Study Questions: Designing a Minibinder for THEM4

The target is acyl-coenzyme A thioesterase THEM4 from Bacteria division WOR-3.

Target sequence: MPVKNSGNCFACGPNNEHGLRLDIRPNTEGVEFVFTPPARFQGWDGIVHGGIVSTLLDELIAWACSDRGFEAVTGELVVRFRKPLPVGRPVRGIGRIVREKGRLLVGESRLLDEAGETIAEAGGKMMKA

Starting binder, the first current lead: DNYDVDQGSIVVPKKEAEKLLKDFKKFAKKNGLKEEPAKYPFYIYQSKDGKYMAHFYMAKYKNGLYNVYIALVRKQ

Modelled complex:
Amino acid sequence: MPVKNSGNCFACGPNNEHGLRLDIRPNTEGVEFVFTPPARFQGWDGIVHGGIVSTLLDELIAWACSDRGFEAVTGELVVRFRKPLPVGRPVRGIGRIVREKGRLLVGESRLLDEAGETIAEAGGKMMKA
Amino acid sequence: DNYDVDQGSIVVPKKEAEKLLKDFKKFAKKNGLKEEPAKYPFYIYQSKDGKYMAHFYMAKYKNGLYNVYIALVRKQ
């Protein structure tokens, strides 16, 4: 199933004015970003919406697939929320692929606060496009 | 309570990343911001009233390059 990216992705698209515009870059073991969430992404006052947290975690795994040369779609994402992600504070995201079997890529992602403590984490099953 | 966030990242050689950190610290001190505790490689500065914050992060990228992130945050 062919897929296309025209720069309008909600998470990383540079052409999506209303999106997160994450700048995700490869590192030695996968991919990373740093992002300070503005208030428009909150759910409860001052706290980033859980759906946005999930979007951050999913995008890290998707980019980890792309870093390995595969365009993939999410088949399953399991998120564990450890603590709230506050608006206005930096968060570092990391993602990597931990297993590849046929068309299946299994990835992990994690959000860390400025003290290096885990905010949330995810495991994902990605299917090569 | 809104936060205005102006943020971005760039990949630069180590020497330029170190210069950016130096300039960032000068900017923060010039504007009366105080450094708060953060785990290396995060540097976080905040005004006394909590209205203004500045964030800096740098880490090795590849081929001797560094990923540098800077944010300016204003609480309205």
């Amino acid at each position: 199933m062919p897929v296309k990216n025209s720069g309008n992705c909600f998470a990383c698209g540079p052409n999506n004015e209303h999106g997160l515009r994450l700048d995700i870059r490869p590192n030695t073991e996968g991919v990373e970003f740093v992002f300070t969430p503005p208030a428009r992404f909150q759910g409860w006052d001052g706290i980033v919406h859980g759906g946005i947290v999930s979007t951050l975690l999913d995008e890290l795994i998707a980019w980890a697939c792309s870093d390995r040369g595969f365009e993939a779609v999410t088949g399953e994402l399991v998120v564990r929320f450890r603590k709230p992600l506050p608006v206005g504070r930096p968060v570092r995201g990391i993602g990597r692929i931990v297993r590849e079997k046929g068309r299946l890529l299994v990835g992990e992602s994690r959000l860390l606060d400025e003290a290096g403590e885990t905010i949330a984490e995810a495991g994902g099953k990605m299917m090569k496009a | 309570d809104n936060y205005d966030v102006d943020q971005g990242s760039i990949v630069v050689p180590k020497k330029e990343a170190e210069k950016l950190l130096k300039d960032f610290k000068k900017f923060a001190k010039k504007n009366g911001l105080k450094e708060e505790p953060a785990k290396y490689p995060f540097y976080i500065y905040q005004s006394k009233d909590g209205k203004y914050m500045a964030h800096f992060y740098m880490a090795k990228y590849k081929n001797g390059l560094y990923n540098v992130y800077i944010a300016l945050v204003r609480k309205q």

Every structure here is modelled, and every statement about binding comes from computation, not from an experiment.

1. Three mutations enter the binder together: V5M on strand 1, A38I in a loop and Y57N on strand 3. What happens to binding? Prediction: the variant is predicted to impair binding strongly, so the current lead stays as it is. In the lead, Val5 rests against the target's Thr36 and Pro38, and Ala38 only grazes its Glu114. Tyr57 hydrogen-bonds to the target's Glu32 and Arg92 and packs against Val34 and Arg92. The variant's modelled pose is too uncertain to show new contacts. One possible reason is that asparagine lacks the aromatic ring Tyr57 lays on Val34 and Arg92, but the three effects cannot be separated.

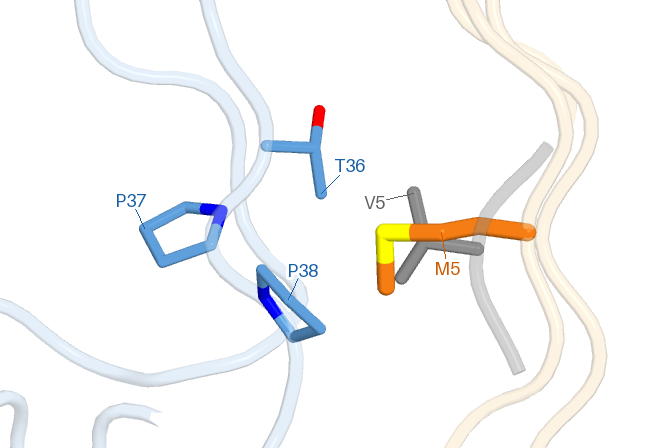
Close-up of V5M, with the old side chain in gray, the new one in orange and the target's Thr36, Pro37 and Pro38 in blue. Dashes in these pictures mark polar contacts in a single prediction; the description keeps to bonds found in a majority of the models.

2. What if S9H on strand 1, E36W in a loop and Y61W on strand 3 are made at once? Prediction: this variant is predicted to impair binding, and the lead is kept. His9 still hydrogen-bonds to the target's Asp23 and now to the Arg25 side chain as well. Trp61 adds a hydrogen bond to the backbone of Pro26 and touches Asn27. Trp36, however, only packs against the target's Arg89, where Glu36 formed a salt bridge. Losing that charge pairing may outweigh the gains, though the contacts do not settle which mutation matters most.

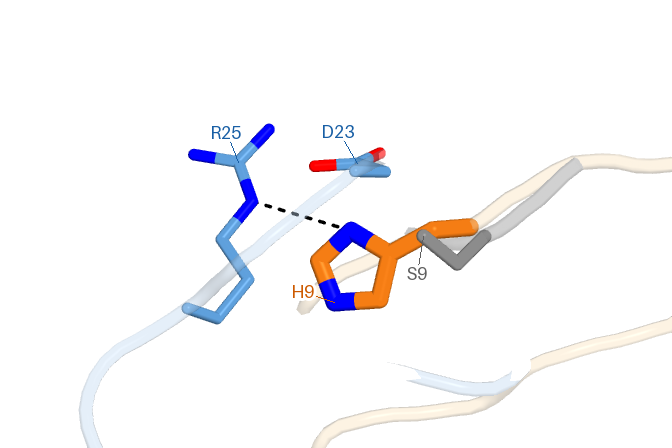
Close-up of S9H, with the target's Asp23 and Arg25.

3. Ile44 sits on strand 2. What does the slightly smaller valine do there, in I44V? Prediction: binding is predicted to stay about the same, and the mutation is not carried forward. Ile44 packs against the target's Pro90 and Glu114, while Val44 keeps only Glu114. Elsewhere, the binder's Ser9 gains a hydrogen bond to Arg25, and Ala38 settles against Glu114. Valine is nonpolar like isoleucine, which probably explains why so little changes.

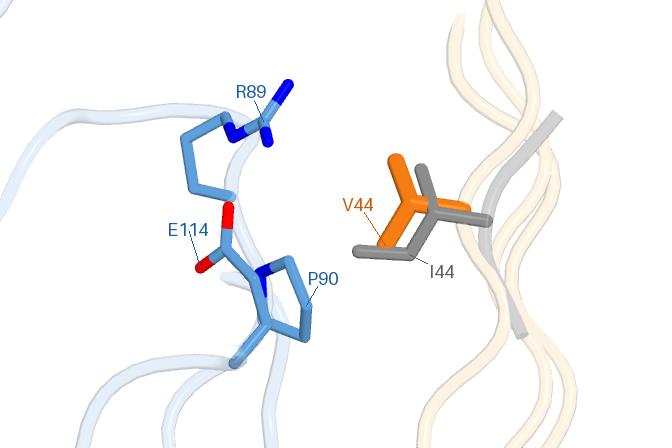
Close-up of I44V, with the target's Arg89, Pro90 and Glu114.

4. Suppose I44V is combined with I10V on strand 1. Does the pair behave differently? Prediction: again, no real change in binding is predicted, and the lead remains. Residue 10 makes only slight contact with the target's Arg25, as isoleucine or as valine. Val44 once more gives up Pro90 and keeps Glu114. The binder's Met53 now packs against the target's Arg89, while His55 lets go of it. Both mutations swap one nonpolar side chain for a slightly smaller one, so a small effect is plausible.

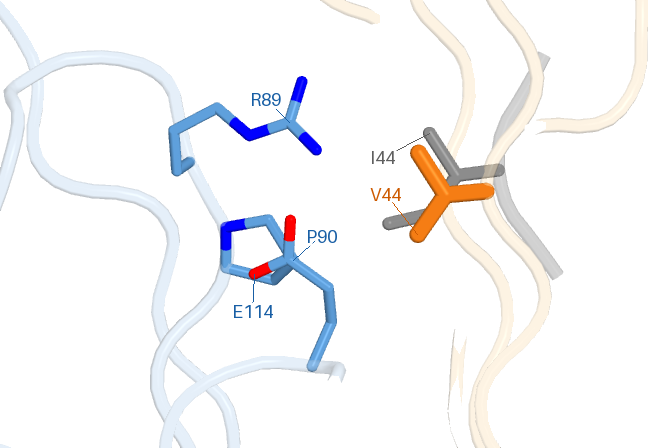
Close-up of I44V in the variant that also carries I10V, with the target's Arg89, Pro90 and Glu114.

5. Ser9, on strand 1, is small and polar. What follows from making it long and positively charged, with S9K? Prediction: S9K is predicted to impair binding and is set aside. Ser9 hydrogen-bonds to the target's Asp23 and, through its own backbone, to Arg25. Lys9 only packs against Asp23, and neither hydrogen bond remains. The neighboring Val11 also loses its contact with Arg25. The likely cost is the lost hydrogen bonding, which the new contact does not seem to repay.

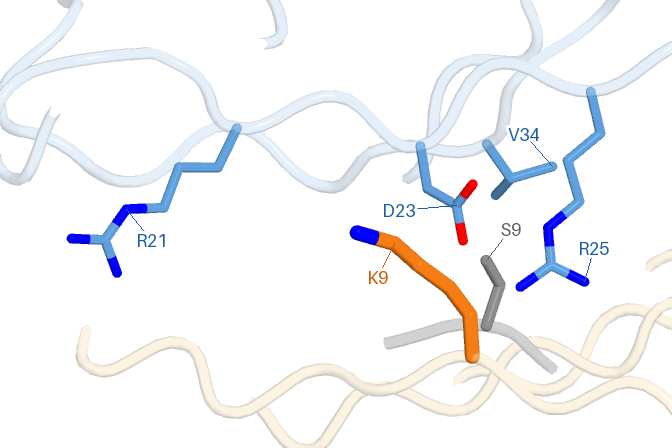
Close-up of S9K, with the target's Arg21, Asp23, Arg25 and Val34.

6. Q7A on strand 1 and H55E on strand 3 are tried as a pair. How does the binder fare? Prediction: the pair is predicted to impair binding strongly, and the lead does not change. Gln7 packs against the target's Phe35 and Thr36, and its side chain hydrogen-bonds to the Thr36 backbone. His55 also hydrogen-bonds to Thr36 and packs against Arg89 and Pro90. No dependable pose emerges for the variant. Alanine cannot make the hydrogen bond of the Gln7 side chain, which may be part of the loss; the share due to H55E is unknown.

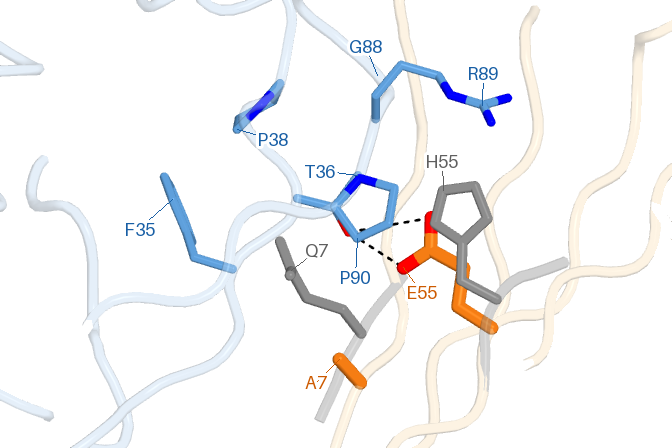
Close-up of H55E and Q7A, with the target's Phe35, Thr36, Pro38, Gly88, Arg89 and Pro90.

7. Three aromatic residues change together: Y3I on strand 1, F42K on strand 2 and Y57Q on strand 3. What is the result? Prediction: a large loss is predicted, with binding strongly impaired, and the lead is retained. Tyr3 packs against the target's Val87 and Gly88. Phe42 covers Val34, Pro90, Arg92 and Glu114, and Tyr57 reaches Glu32, Val34 and Arg92. The model gives no trustworthy placement for the replacements. A charged lysine is probably a poor substitute for Phe42 beside nonpolar Val34 and Pro90, but the trial cannot divide the blame.

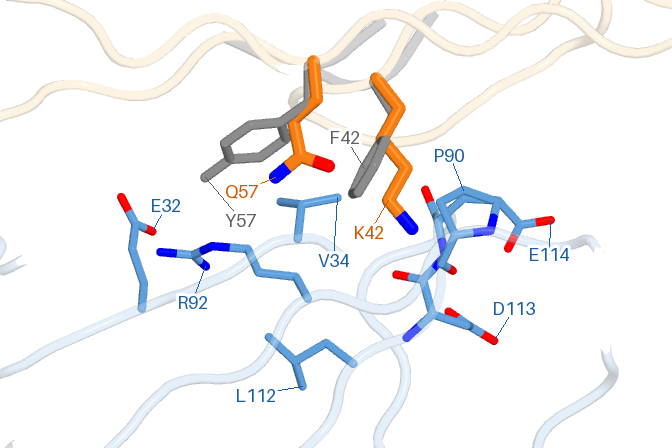
Close-up of F42K and Y57Q, laid onto the earlier design's pose, with the target's Glu32, Val34, Pro90, Arg92, Leu112, Asp113 and Glu114.

8. E36D shortens an acidic loop residue, and Y69I removes an aromatic one from strand 4. Is the pair helpful or harmful? Prediction: the variant is predicted to impair binding, so neither mutation is kept. Glu36 forms a salt bridge with the target's Arg89. Tyr69 packs against Val34 and Phe35 and hydrogen-bonds to both the backbone and the side chain of Thr36. The new contacts cannot be read with confidence. Isoleucine has no hydroxyl group with which to replace the hydrogen bonds of Tyr69, a plausible cause that this pair does not isolate.

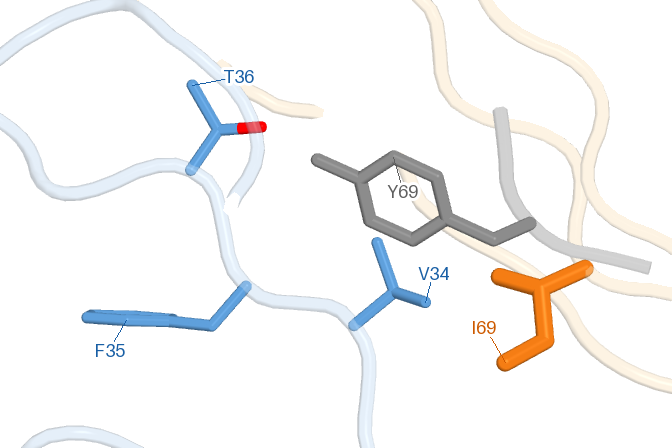
Close-up of Y69I, with the target's Val34, Phe35 and Thr36.

9. Val11, on strand 1, is nonpolar; threonine has a similar size but carries a hydroxyl. What does V11T do? Prediction: V11T is predicted to improve binding, and it becomes part of the current lead. Val11 merely packs against the target's Arg25, whereas Thr11 hydrogen-bonds to it. Nearby, Ser9 gains a backbone hydrogen bond to Asp23, and its side chain now bonds to Arg25 and packs against it. His55 loses its contact with Arg89. The likely benefit is a polar partner for Arg25 that valine could not offer.

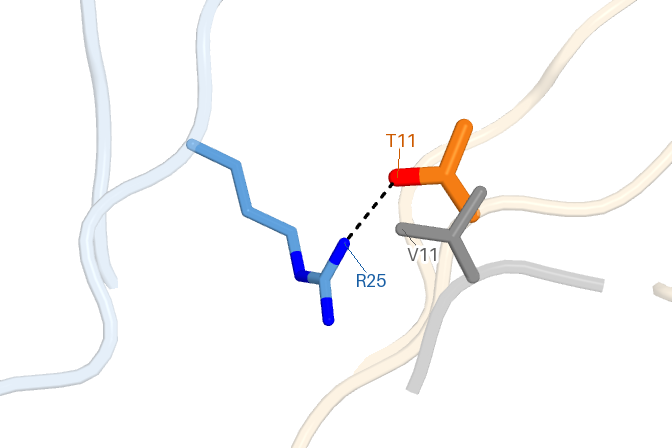
Close-up of V11T, with the target's Arg25.

10. With V11T in the lead, F42R replaces an aromatic residue on strand 2 with a positively charged one. What follows? Prediction: F42R alone is predicted to impair binding strongly, and the lead stands. Phe42 packs against the target's Val34, Pro90 and Glu114. Arg42 keeps Glu114, adding a hydrogen bond to its backbone, but leaves Val34 and Pro90. The binder's Lys39 also loses its contacts with Glu114 and Ala115, and Ile44 loses Glu114. A charged side chain probably suits this partly nonpolar surface badly.

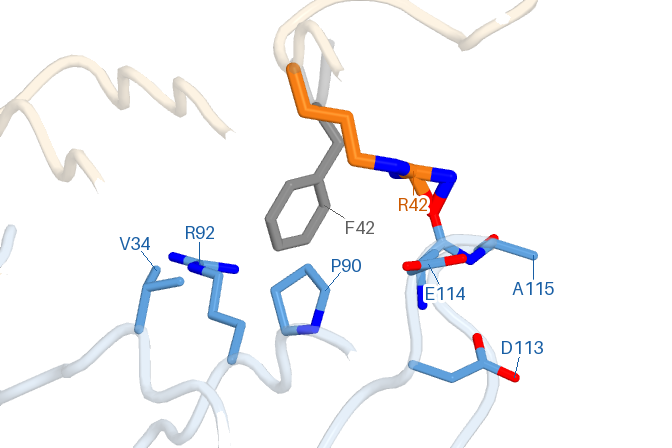
Close-up of F42R, with the target's Val34, Pro90, Arg92, Asp113, Glu114 and Ala115.

11. S9D on strand 1, K39F in a loop and N67R on strand 4 arrive together. How does this variant compare? Prediction: it is predicted to impair binding strongly, and none of the three is adopted. Ser9 hydrogen-bonds to the target's Asp23 and Arg25 through both side chain and backbone. Lys39 pairs backbone to backbone with Glu114 and packs against Ala115. Asn67 packs against Arg25 and hydrogen-bonds to Glu32 and the Pro26 backbone. The variant's pose is unreliable. Asp9 near Asp23, and Arg67 near Arg25, may bring like charges together, but no single mutation can be blamed.

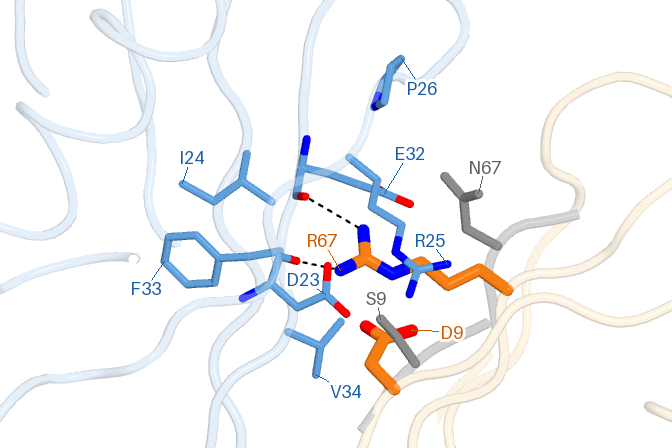
Close-up of N67R and S9D, with the target's Asp23, Ile24, Arg25, Pro26, Glu32, Phe33 and Val34.

12. F42Y keeps the aromatic ring on strand 2 and adds a hydroxyl. Does that matter? Prediction: hardly any difference in binding is predicted, and the lead keeps its phenylalanine. Tyr42 still packs against the target's Pro90 and Glu114, though no longer against Val34. Lys39 loses its backbone hydrogen bond to Glu114. The retained aromatic ring may be what keeps binding level despite these losses.

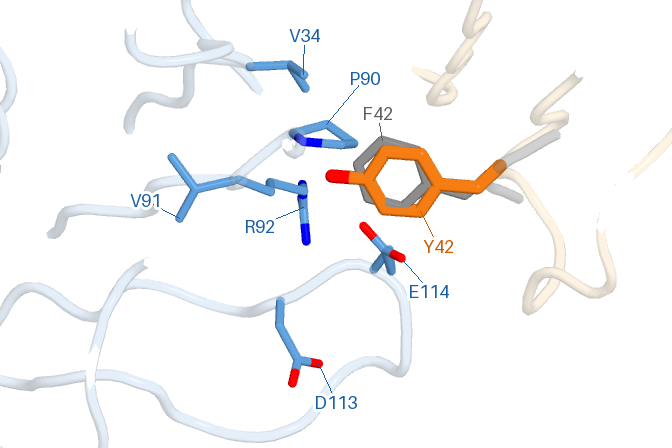
Close-up of F42Y, with the target's Val34, Pro90, Val91, Arg92, Asp113 and Glu114.

13. E36K reverses a charge in a loop, while I44T makes a strand 2 residue polar. What does the pair do? Prediction: together they are predicted to impair binding, and the lead is unchanged. Glu36 has a salt bridge with the target's Arg89; Lys36 has no lasting contact with the target. Thr44 gains a hydrogen bond to Glu114 but leaves Pro90. Ser9 also loses several hydrogen bonds to Asp23 and Arg25. Lysine and Arg89 are both positively charged, so repulsion is a likely contributor, although I44T may contribute too.

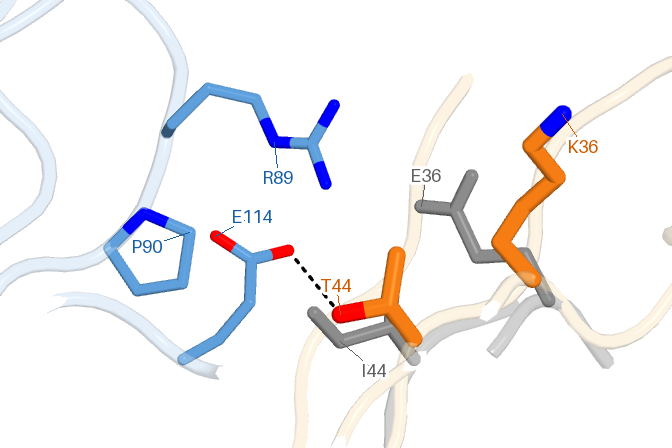
Close-up of I44T and E36K, with the target's Arg89, Pro90 and Glu114.

14. On strand 4, N67Q lengthens a side chain but keeps its amide. Is the extra length useful? Prediction: N67Q is predicted to impair binding and is dropped. Asn67 packs against the target's Arg25 and hydrogen-bonds to Glu32 and the Pro26 backbone. Gln67 keeps Arg25 but exchanges both hydrogen bonds for one to Asp23. Ser9 loses its hydrogen bonds to Arg25 and its backbone bond to Asp23. The longer side chain probably disturbs this polar network more than it adds to it.

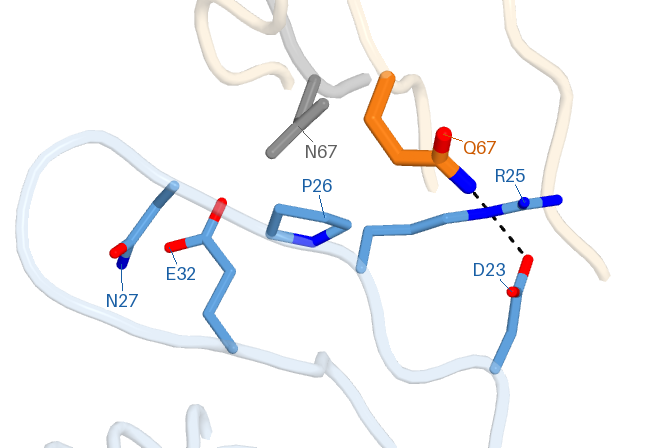
Close-up of N67Q, with the target's Asp23, Arg25, Pro26, Asn27 and Glu32.

15. What if the same position becomes histidine, N67H, alongside M53A on strand 3? Prediction: this pair is predicted to improve binding, and both mutations enter the current lead. His67 still packs against the target's Arg25 and hydrogen-bonds to the Pro26 backbone, but gives up Glu32. Met53 lies only loosely near Gly88, Arg89 and Pro90, and Ala53 has no steady contact there. Elsewhere, Ala38 packs against Glu114, Phe42 against Arg92 and His55 against Arg89. These added contacts may help, but how the two mutations share the gain is unknown.

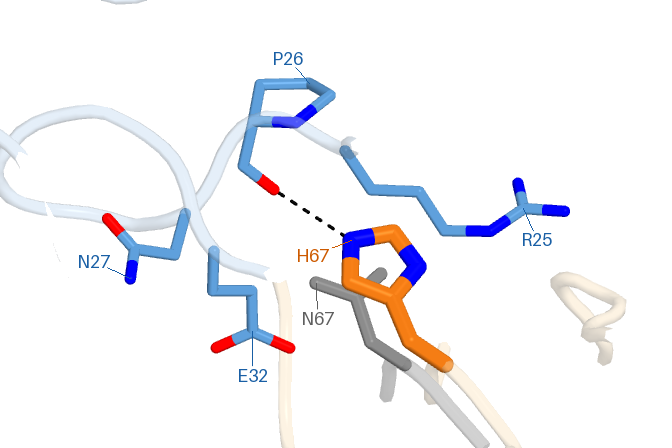
Close-up of N67H, with the target's Arg25, Pro26, Asn27 and Glu32.

16. D4E on strand 1, E16K on helix 1 and A59S on strand 3 are added to that lead. What changes? Prediction: the trio is predicted to improve binding, and all three mutations are carried forward. Residues 4 and 16 have no steady target contact before or after. Ala59 only brushes the target's Glu32, whereas Ser59 hydrogen-bonds to it. Tyr3 also gains a backbone-to-backbone hydrogen bond with Ala39, and His55 packs against Thr36. Serine's hydroxyl offers a plausible reason for the gain, but the trio does not isolate it.

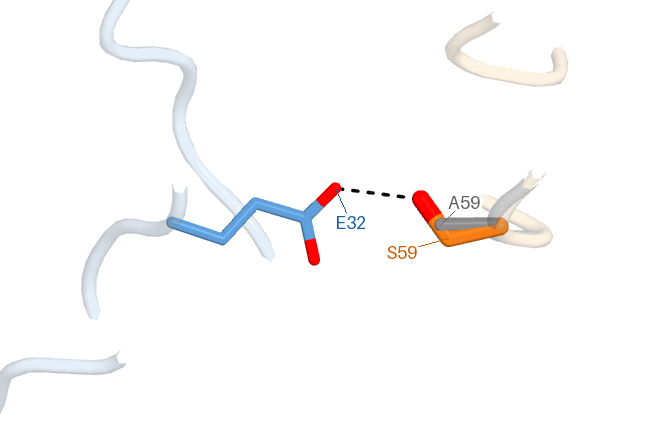
Close-up of A59S, with the target's Glu32.

17. Two tyrosines are replaced: Y3V on strand 1 and Y57H on strand 3. Where does binding go? Prediction: it is predicted to stay about level, and the lead is not replaced. Val3 keeps the backbone pairing with the target's Ala39 and the contact with Val87, but leaves Gly88. His57 still packs against Val34 but loses Arg92, including a hydrogen bond. Tyr69 shifts from Glu32 and Phe33 to Phe35 and Thr36. The new Tyr69 contacts may offset what is lost, though the evidence is indirect.

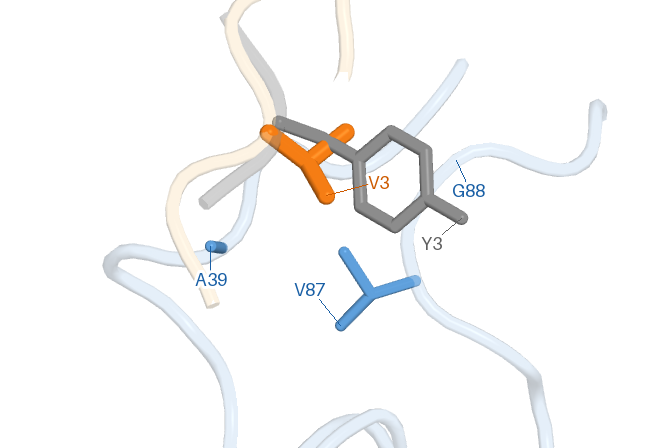
Close-up of Y3V, with the target's Ala39, Val87 and Gly88.

The best design overall is the variant from question 16, which carries V11T, M53A, N67H, D4E, E16K and A59S. It is predicted to bind much better than the starting binder.

Final binder: DNYEVDQGSITVPKKKAEKLLKDFKKFAKKNGLKEEPAKYPFYIYQSKDGKYAAHFYMSKYKNGLYHVYIALVRKQ

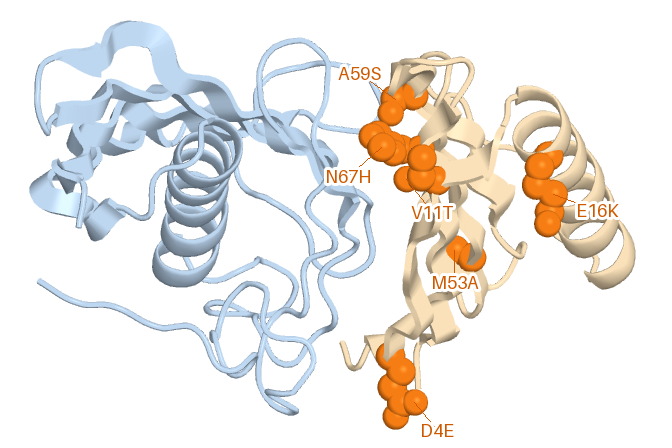
The whole final complex, with the target in pale blue, the binder in pale orange and the side chains that differ from the start shown as orange spheres.

What does this target want from a binder? The predictions favor an aromatic, uncharged side chain at position 42, against the target's Val34 and Pro90. Phenylalanine and tyrosine do about equally well there, while arginine alone is costly. Position 44 accepts isoleucine or valine; threonine appears only in a weaker pair.

Around the target's Asp23 and Arg25, small polar residues look best. Serine suits position 9, where lysine alone does harm and histidine and aspartate occur only in weaker combinations. Threonine at position 11 is the clearest single gain. At position 67, glutamine alone is unfavorable, whereas histidine belongs to an improved pair.

Opposite Arg89, glutamate at position 36 is the safest choice: tryptophan, aspartate and lysine all appear in weaker variants, though never alone. Serine at position 59 can hydrogen-bond to Glu32, but its separate value is untested. Tyrosine at position 57 is worth keeping; histidine is tolerated alongside Y3V, while asparagine and glutamine occur only in much weaker trios. Gln7, His55 and Tyr69 also make useful-looking contacts with Thr36 in the starting binder, and variants that replace them do worse, always with a second mutation present.

The main things to avoid are a positive charge at position 42, the loss of the acidic residue facing Arg89, and longer side chains that disturb the hydrogen bonds around Asp23 and Arg25.